# Antibody variants against a Lactococcus bacteriocin immunity protein

Target, the bacteriocin immunity protein from Lactococcus: MMGEKQVFNKQKTNDFKDLEREVLSELKDIIENSVTTNFEKEKVSIAVDLIEKGVSLSNVLRRLQITFVGKTQSPALKIFNKKISHYLRESQIFGTAFMGSTTSL

Starting antibody Fv, with the heavy chain (HC) and light chain (LC) each numbered sequentially: VH: QVQLVQSGAEVKKPGASVKVSCKASGYTFTSHVMNWVRQAPGQGLEWMGEIYPPDGSTYYDEKFQGRVTMTRDTSISTAYMELSRLRSDDTAVYYCARLGVSSKDPDDYWGQGTTVTVSS VL: DIQMTQSPSFLSASVGDRVTITCRASQSVDRLLAWYQQKPEKAPKRLIYKADNLDSGVPSRFSGSGSGTEFTLTISSLQPEDFATYYCQQLQGKPLTFGQGTKLEIK

A model of the two together, with the target as the first chain:
């Protein structure tokens, strides 16, 4: 039977997997949205590929933010961008933050 | 229940312009891109461009750049496509369409078509 | 631009035949591909979206497959009402583009 610390750590890991699934689902929805631009589809597709290959969620989301700085964004991407700060905070709470690259995608 | 109802057939001379309307009902007009597709007699389908109703932003196929203008009036849920400097090879049926591709928004709806005939 | 090429352009077949129409994209469209049926003087009717998802009300004899650059539409047992023109369309990138069409005629 798992102890309190082991149950807590398993719950925290499951909560991060749920967050990652939610972010992937939203990114895939953006790729398929008719209002999404060709440039946006390209960059969001790279983000999906990186997350699926195991690159940290916080790394990918920060790089996605940088990618669209100063660019006109479709409505679908604007909605997602309002959520990025929330997702970044959640990813840090679950101990997945990575102090890595801040380059664009 | 979704309907896209287009304006009636038009006969035009070369050099004129035509403006086709497409009135949407049964869904929130401002939630979805409106597409325009044409088909010349005996020919295939040709995508002309799209308009996003909330801000009126457009994307046109390069073939129609400079001759096509897509607009909308959100107060009456109506999209418009205007084609100028008509030539005989612009004779076609013109469709408005809401094209779906995603599992989240899969629905596909087409207007009945508007025949535009351009003849001397 | 993404070019879509259908083959064959014309197909003659009998009721009951199995028919396959192919569509090739000049670059990957992932699974963002639709199949349309069009009868004379009618608007196109979508049969399949996202490569293999059958639209509501479309008979199960229609099926789609493929990903990337190669796609097929299959009619497992051709019926009299299936004689029409068929188009593929990619929705991966703008401009959206159609294949040139495949006219399916009765033999």
């Amino acid at each position: 039977m798992m102890g309190e610390k082991q149950v807590f750590n398993k719950q925290k890991t499951n909560d991060f997997k749920d967050l990652e699934r939610e972010v992937l689902s939203e990114l895939k929805d953006i790729i398929e949205n008719s209002v999404t631009t060709n440039f946006e589809k390209e960059k969001v597709s790279i983000a999906v590929d990186l997350i699926e290959k195991g690159v940290s969620l916080s790394n990918v989301l920060r790089r996605l933010q940088i990618t669209f700085v100063g660019k006109t964004q479709s409505p679908a991407l604007k909605i997602f961008n309002k959520k990025i700060s929330h997702y970044l905070r959640e990813s840090q709470i679950f101990g997945t933050a990575f102090m890595g690259s801040t380059t664009s995608l | 229940q979704v309907q896209l109802v287009q304006s009636g057939a038009e006969v035009k001379k070369p050099g004129a312009s035509v403006k086709v309307s497409c009135k949407a009902s049964g869904y929130t007009f401002t939630s979805h891109v409106m597409n325009w597709v044409r088909q010349a007699p005996g020919q295939g389908l040709e995508w002309m461009g799209e308009i996003y109703p909330p801000d009126g932003s457009t994307y046109y196929d390069e073939k129609f750049q400079g001759r096509v203008t897509m607009t909308r009036d959100t107060s009456i849920s109506t999209a418009y496509m205007e084609l100028s400097r008509l030539r005989s090879d612009d004779t076609a049926v013109y469709y408005c369409a809401r094209l779906g591709v995603s599992s989240k928004d899969p629905d596909d709806y087409w207007g009945q078509g508007t025949t535009v005939t351009v003849s001397s | 631009d993404i070019q879509m090429t259908q083959s064959p352009s014309f197909l003659s077949a009998s009721v009951g035949d199995r028919v396959t129409i192919t569509c090739r994209a000049s670059q990957s469209v992932d699974r963002l591909l639709a199949w349309y049926q069009q009868k004379p003087e009618k608007a196109p009717k979508r049969l399949i979206y996202k490569a293999d998802n059958l639209d509501s009300g479309v008979p199960s004899r229609f099926s789609g497959s493929g990903s990337g650059t190669e796609f097929t539409l299959t009619i497992s047992s051709l019926q009299p009402e299936d004689f029409a023109t068929y188009y593929c369309q990619q929705l991966q990138g703008k401009p959206l583009t159609f294949g040139q069409g495949t006219k399916l005629e009765i033999k």

All structures and outcomes here were computed predictions, and none was measured in an experiment.

## 1. HC Lys104His

Histidine replaced HC Lys104 in CDR-H3. The starting design had no reliable placement on the target, so its contacts were unknown. The modelled interaction got weaker, and the start remained the incumbent, or best design so far. The variant could not be placed either, though losing a dependable positive charge may have mattered.

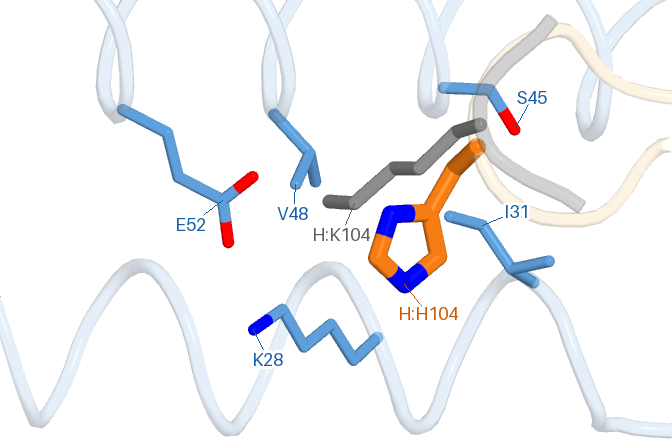
HC Lys104His is shown with target Lys28, Ile31, Ser45, Val48 and Glu52 in blue, the old side chain (gray) overlaid on the pose of the new (orange). Only one of the repeated predictions is pictured each time, with dashes for its possible hydrogen bonds; the text follows the consensus of the predictions, so the two can differ.

## 2. LC Leu91Phe

In CDR-L3, LC Leu91 became a larger, aromatic phenylalanine. This weakened the modelled interaction, and leucine stayed. No trustworthy pose emerged to show whether the added bulk was responsible.

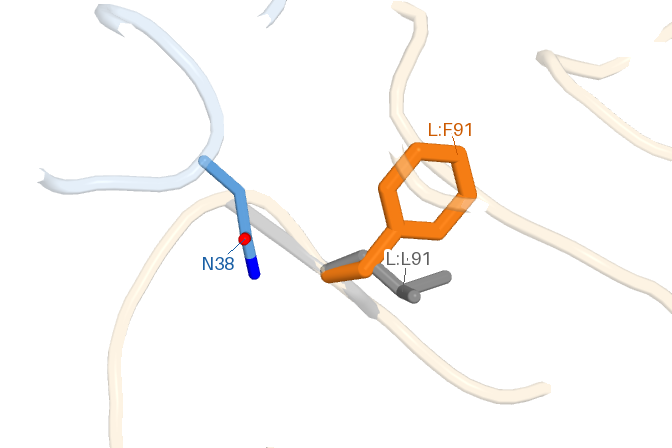
LC Leu91Phe appears with target Asn38, the old binder overlaid on the new pose.

## 3. LC Leu32Asn

This edit exchanged LC Leu32 in CDR-L1 for asparagine, which is similar in size but polar. The modelled interaction came out weaker than the incumbent's. Contacts remained uncertain, but the position may have needed a substantial nonpolar surface.

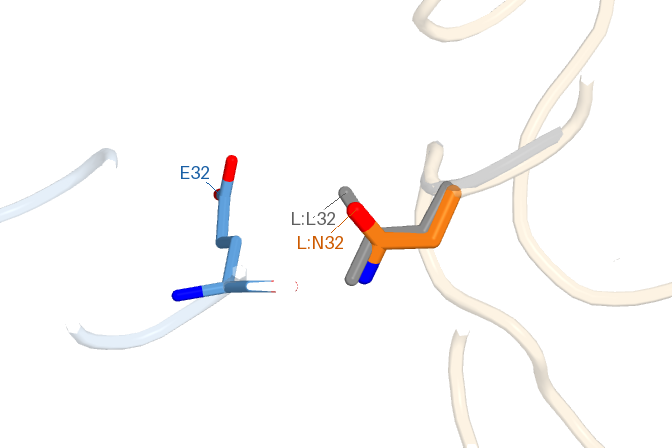
LC Leu32Asn is drawn with target Glu32, the old binder overlaid on the new pose.

## 4. LC Lys94Gly

Glycine took the place of LC Lys94 in CDR-L3. A weaker modelled interaction followed, and the edit was dropped. Without a reliable pose, the loss of a long, charged side chain could not be separated from added loop flexibility.

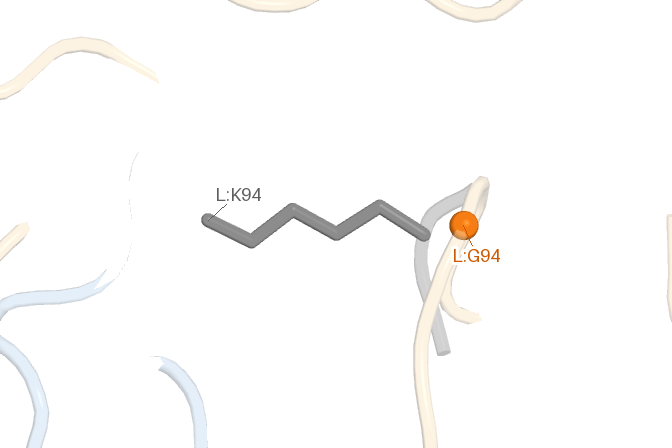
LC Lys94Gly is overlaid in the new pose, with no target residue close enough to draw.

## 5. HC Val33Gly

HC Val33 in CDR-H1 was cut back to glycine. The modelled interaction weakened relative to the start. The binder's position stayed unsettled, so a loss of valine's nonpolar packing was only a possible cause.

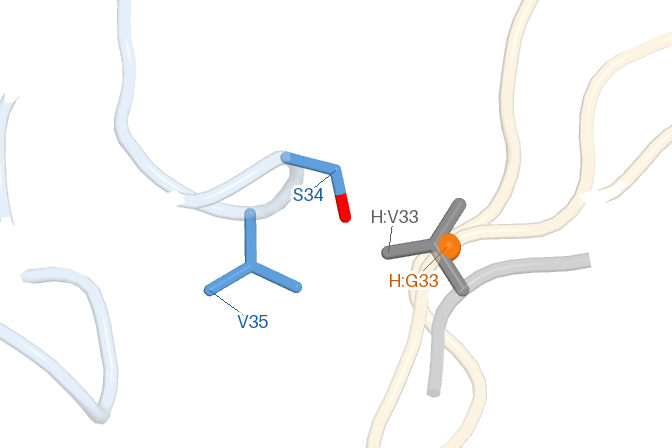
HC Val33Gly is shown with target Ser34 and Val35.

## 6. LC Leu91Val

LC Leu91 was shortened to valine, which branches closer to the backbone. The variant gave a weaker modelled interaction and no dependable contacts. Since phenylalanine had also lost ground, leucine's particular shape seemed to matter more than hydrophobicity alone.

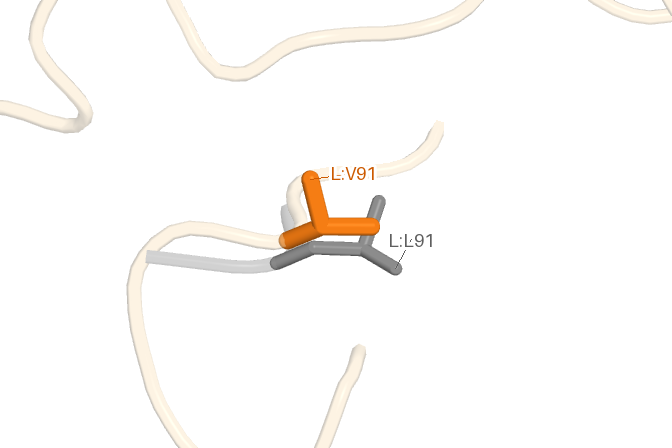
LC Leu91Val appears with no target residue near enough to draw.

## 7. HC Val33His

Histidine put a polar ring in place of HC Val33. Again the modelled interaction got weaker, leaving the incumbent unchanged. The complex was too uncertain to explain this, but neither removing nor enlarging the side chain had helped.

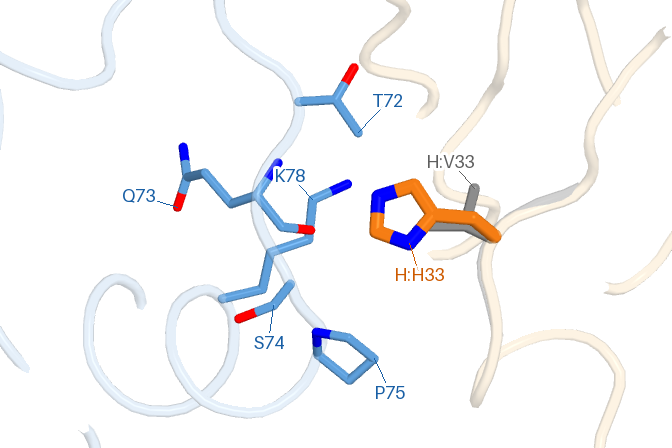
HC Val33His is drawn with target Thr72, Gln73, Ser74, Pro75 and Lys78, the old binder overlaid on the new pose.

## 8. LC Lys94Gln

LC Lys94 became glutamine, still long and polar but neutral. The modelled interaction was weaker than the start's, and the pose remained unresolved. Together with the glycine variant, this suggested a role for lysine's charge or full reach.

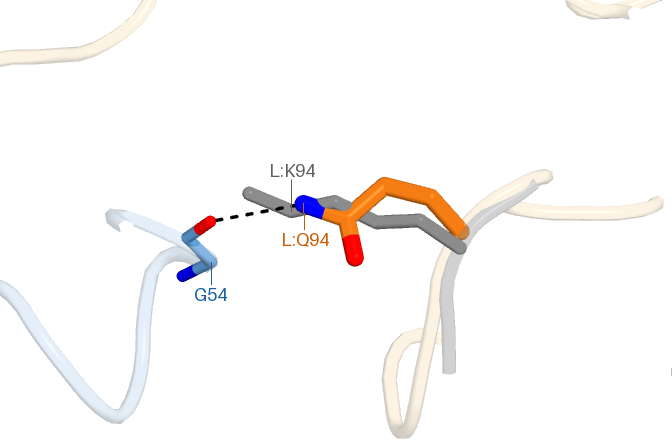
LC Lys94Gln appears with target Gly54, the old binder overlaid on the new pose.

## 9. HC Val33Pro

Proline, which restricts the backbone and lacks an amide hydrogen, replaced HC Val33. The modelled interaction weakened, and valine was retained. No contacts could be trusted, but the glycine, histidine and proline results all fitted a preference for a compact, branched, nonpolar side chain.

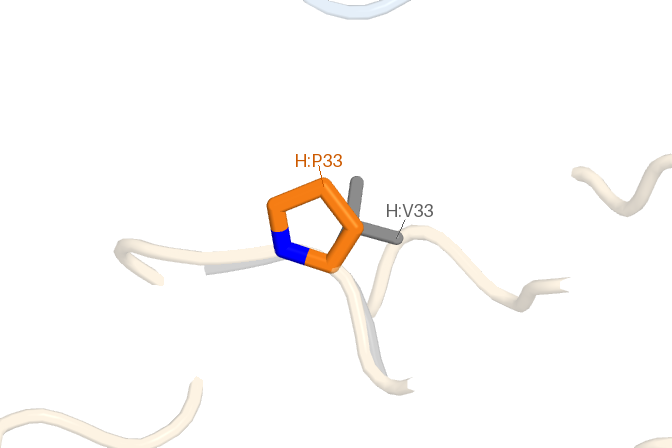
HC Val33Pro is overlaid in the new pose, with no target residue within drawing range.

## 10. LC Gln92Tyr

Tyrosine replaced LC Gln92, a CDR-L3 residue whose partners were unknown. The modelled interaction got much stronger, and this variant became the incumbent.

The binder now had a credible pose, in which LC Tyr92 lay against target Lys41 and hydrogen-bonded to it through the binder's backbone. Glutamine has the same backbone groups, so the gain probably came from the ring, which could rest along lysine's hydrocarbon stem and steady the loop.

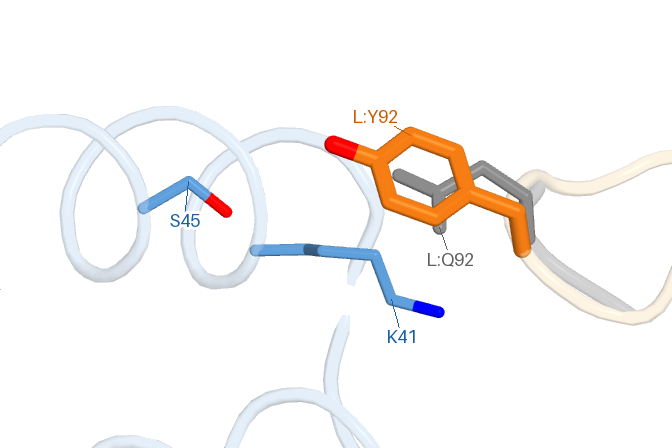
LC Gln92Tyr is shown with target Lys41 and Ser45.

## 11. HC Ser102Leu

With LC Tyr92 carried forward, leucine replaced HC Ser102, a CDR-H3 residue that had rested against target Glu32. The modelled interaction became far weaker, and the binder could no longer be placed reliably. A bulky hydrophobic group may have crowded the glutamate or screened its charge from water.

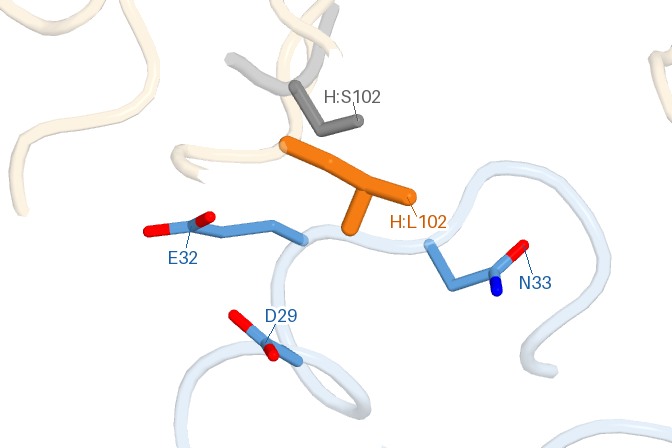
HC Ser102Leu appears with target Asp29, Glu32 and Asn33.

## 12. HC Tyr59Gln

HC Tyr59 in CDR-H2, which had only grazed target Asn38, became glutamine. This weakened the modelled interaction and was not kept. The glutamine made marginal contact with target Val35, Thr36 and Thr37. Such light contacts did not explain the loss, though the ring might have supported neighbouring binder loops.

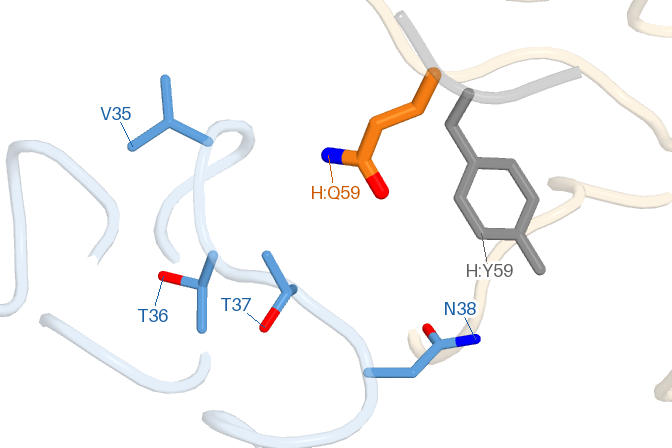
HC Tyr59Gln is drawn with target Val35, Thr36, Thr37 and Asn38.

## 13. LC Lys94Tyr

Tyrosine was substituted for LC Lys94. In the incumbent, the lysine had hydrogen-bonded to the backbone of target Ser34, while its own backbone bonded to target Asn38. A much weaker modelled interaction resulted, with no dependable pose. Like glycine and glutamine, tyrosine lacks the flexible, amine-tipped chain that probably suited the target's backbone carbonyl.

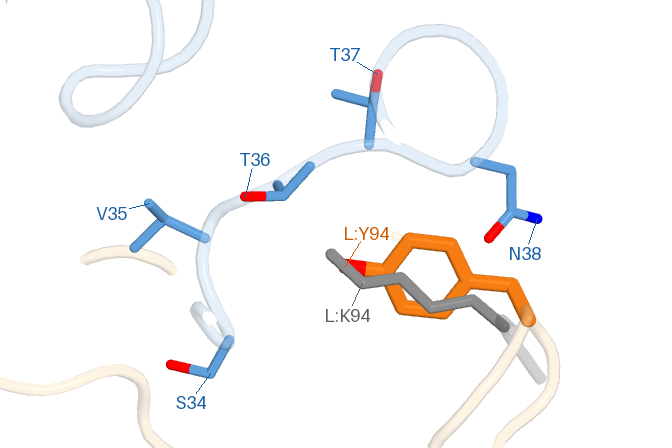
LC Lys94Tyr is laid onto the earlier pose, with target Ser34, Val35, Thr36, Thr37 and Asn38.

## 14. HC Tyr52Asp

HC Tyr52 in CDR-H2, which had sat against target Val35 and Pro75, was changed to aspartate. The modelled interaction weakened sharply, so the incumbent stood. The variant's placement was uncertain. A short, charged side chain was presumably unable to cover those two nonpolar residues and costly to bury beside them.

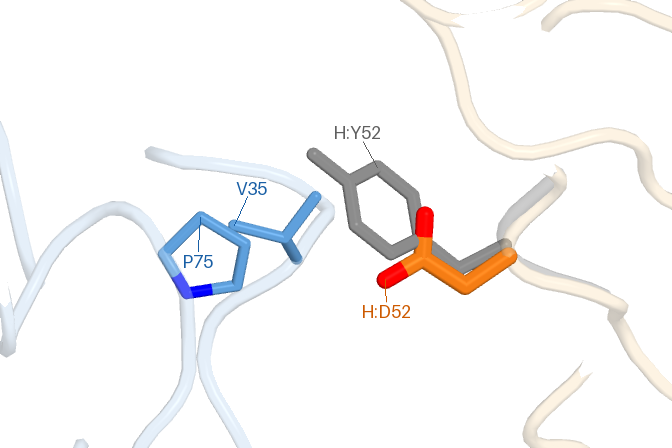
HC Tyr52Asp is laid onto the earlier pose, with target Val35 and Pro75.

## 15. LC Gly93Leu

Leucine replaced LC Gly93 in CDR-L3, where glycine had only brushed target Asn38 and Lys41. The modelled interaction grew stronger, making this variant the incumbent.

LC Leu93 packed against target Asn38 and Glu42, probably filling space that glycine had left open. Meanwhile, LC Tyr92 shifted its packing from target Lys41 to Ile31. The benefit may therefore have included a better seat for the neighbouring ring.

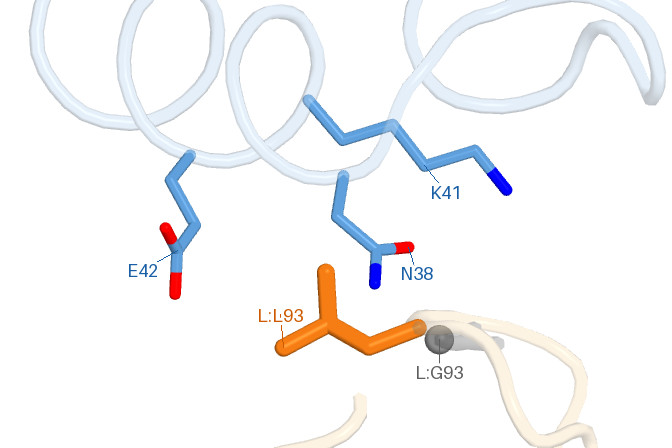
LC Gly93Leu is shown with target Asn38, Lys41 and Glu42.

## 16. LC Leu32Tyr

In the incumbent bearing LC Gln92Tyr + Gly93Leu, tyrosine replaced LC Leu32, which had leaned on target Glu32. The modelled interaction was essentially unchanged, and leucine stayed.

The tyrosine lay against target Ile31 and Glu32 and hydrogen-bonded to the latter, while LC Leu93 gained packing with target Lys41. However, HC Ser102 lost its packing with target Glu32, and LC Leu91 lost its backbone hydrogen bond to target Lys41. These gains and losses plausibly cancelled. Unlike asparagine, tyrosine preserved a broad nonpolar surface, which may explain why it was tolerated.

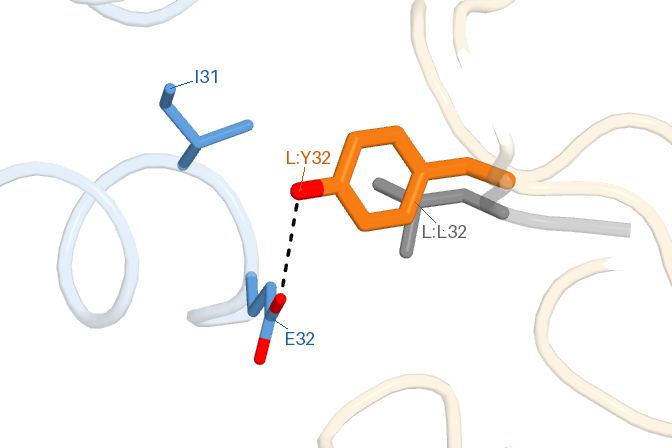
LC Leu32Tyr appears with target Ile31 and Glu32.

## The final design and the target's preferences

The best design overall carried LC Gln92Tyr + Gly93Leu: VH: QVQLVQSGAEVKKPGASVKVSCKASGYTFTSHVMNWVRQAPGQGLEWMGEIYPPDGSTYYDEKFQGRVTMTRDTSISTAYMELSRLRSDDTAVYYCARLGVSSKDPDDYWGQGTTVTVSS VL: DIQMTQSPSFLSASVGDRVTITCRASQSVDRLLAWYQQKPEKAPKRLIYKADNLDSGVPSRFSGSGSGTEFTLTISSLQPEDFATYYCQQLYLKPLTFGQGTKLEIK

Its modelled interaction was far stronger than the start's, although the interface was predicted with only moderate confidence.

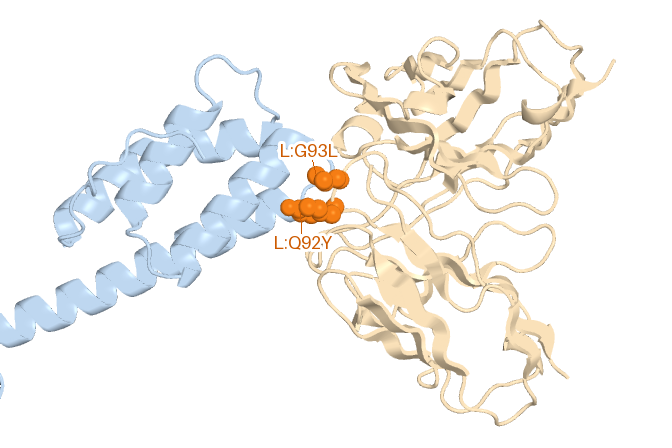
The whole final complex shows the target in pale blue, the binder in pale orange and the side chains that differ from the start as orange spheres.

The predictions favored a CDR-L3 combining packing with hydrogen bonds. The largest gain came from LC Tyr92, which finally lay against target Ile31, hydrogen-bonded to target Ser45 and kept its backbone bond to target Lys41. Beside it, leucine was preferred to glycine at LC 93, against target Asn38 and Glu42. Lysine was favored at LC 94, reaching the backbone of target Ser34, and leucine at LC 91, perhaps because it positioned the loop's backbone toward target Lys41.

At the target's nonpolar patch, the predictions favored an aromatic HC Tyr52 over target Val35 and Pro75, and a compact HC Val33 against target Ser34 and Val35. Tyrosine was also preferred to glutamine at HC 59, despite little direct contact.

The target's acidic residues were met by positive charges. HC Lys104 formed a modelled salt bridge with target Asp29, and LC Lys50 formed one with target Glu32. HC Val101, the small HC Ser102 and LC Leu32 packed around that glutamate, with tyrosine an equal alternative at LC 32. LC Lys50 and HC Val101 were never varied, so their roles rested on the predicted structure alone.

The predictions disfavored replacing the lysine at HC 104 or LC 94, reshaping HC Val33 or LC Leu91, adding bulk at HC 102, putting a small polar residue at LC 32, and trading the ring at HC 52 for an acid.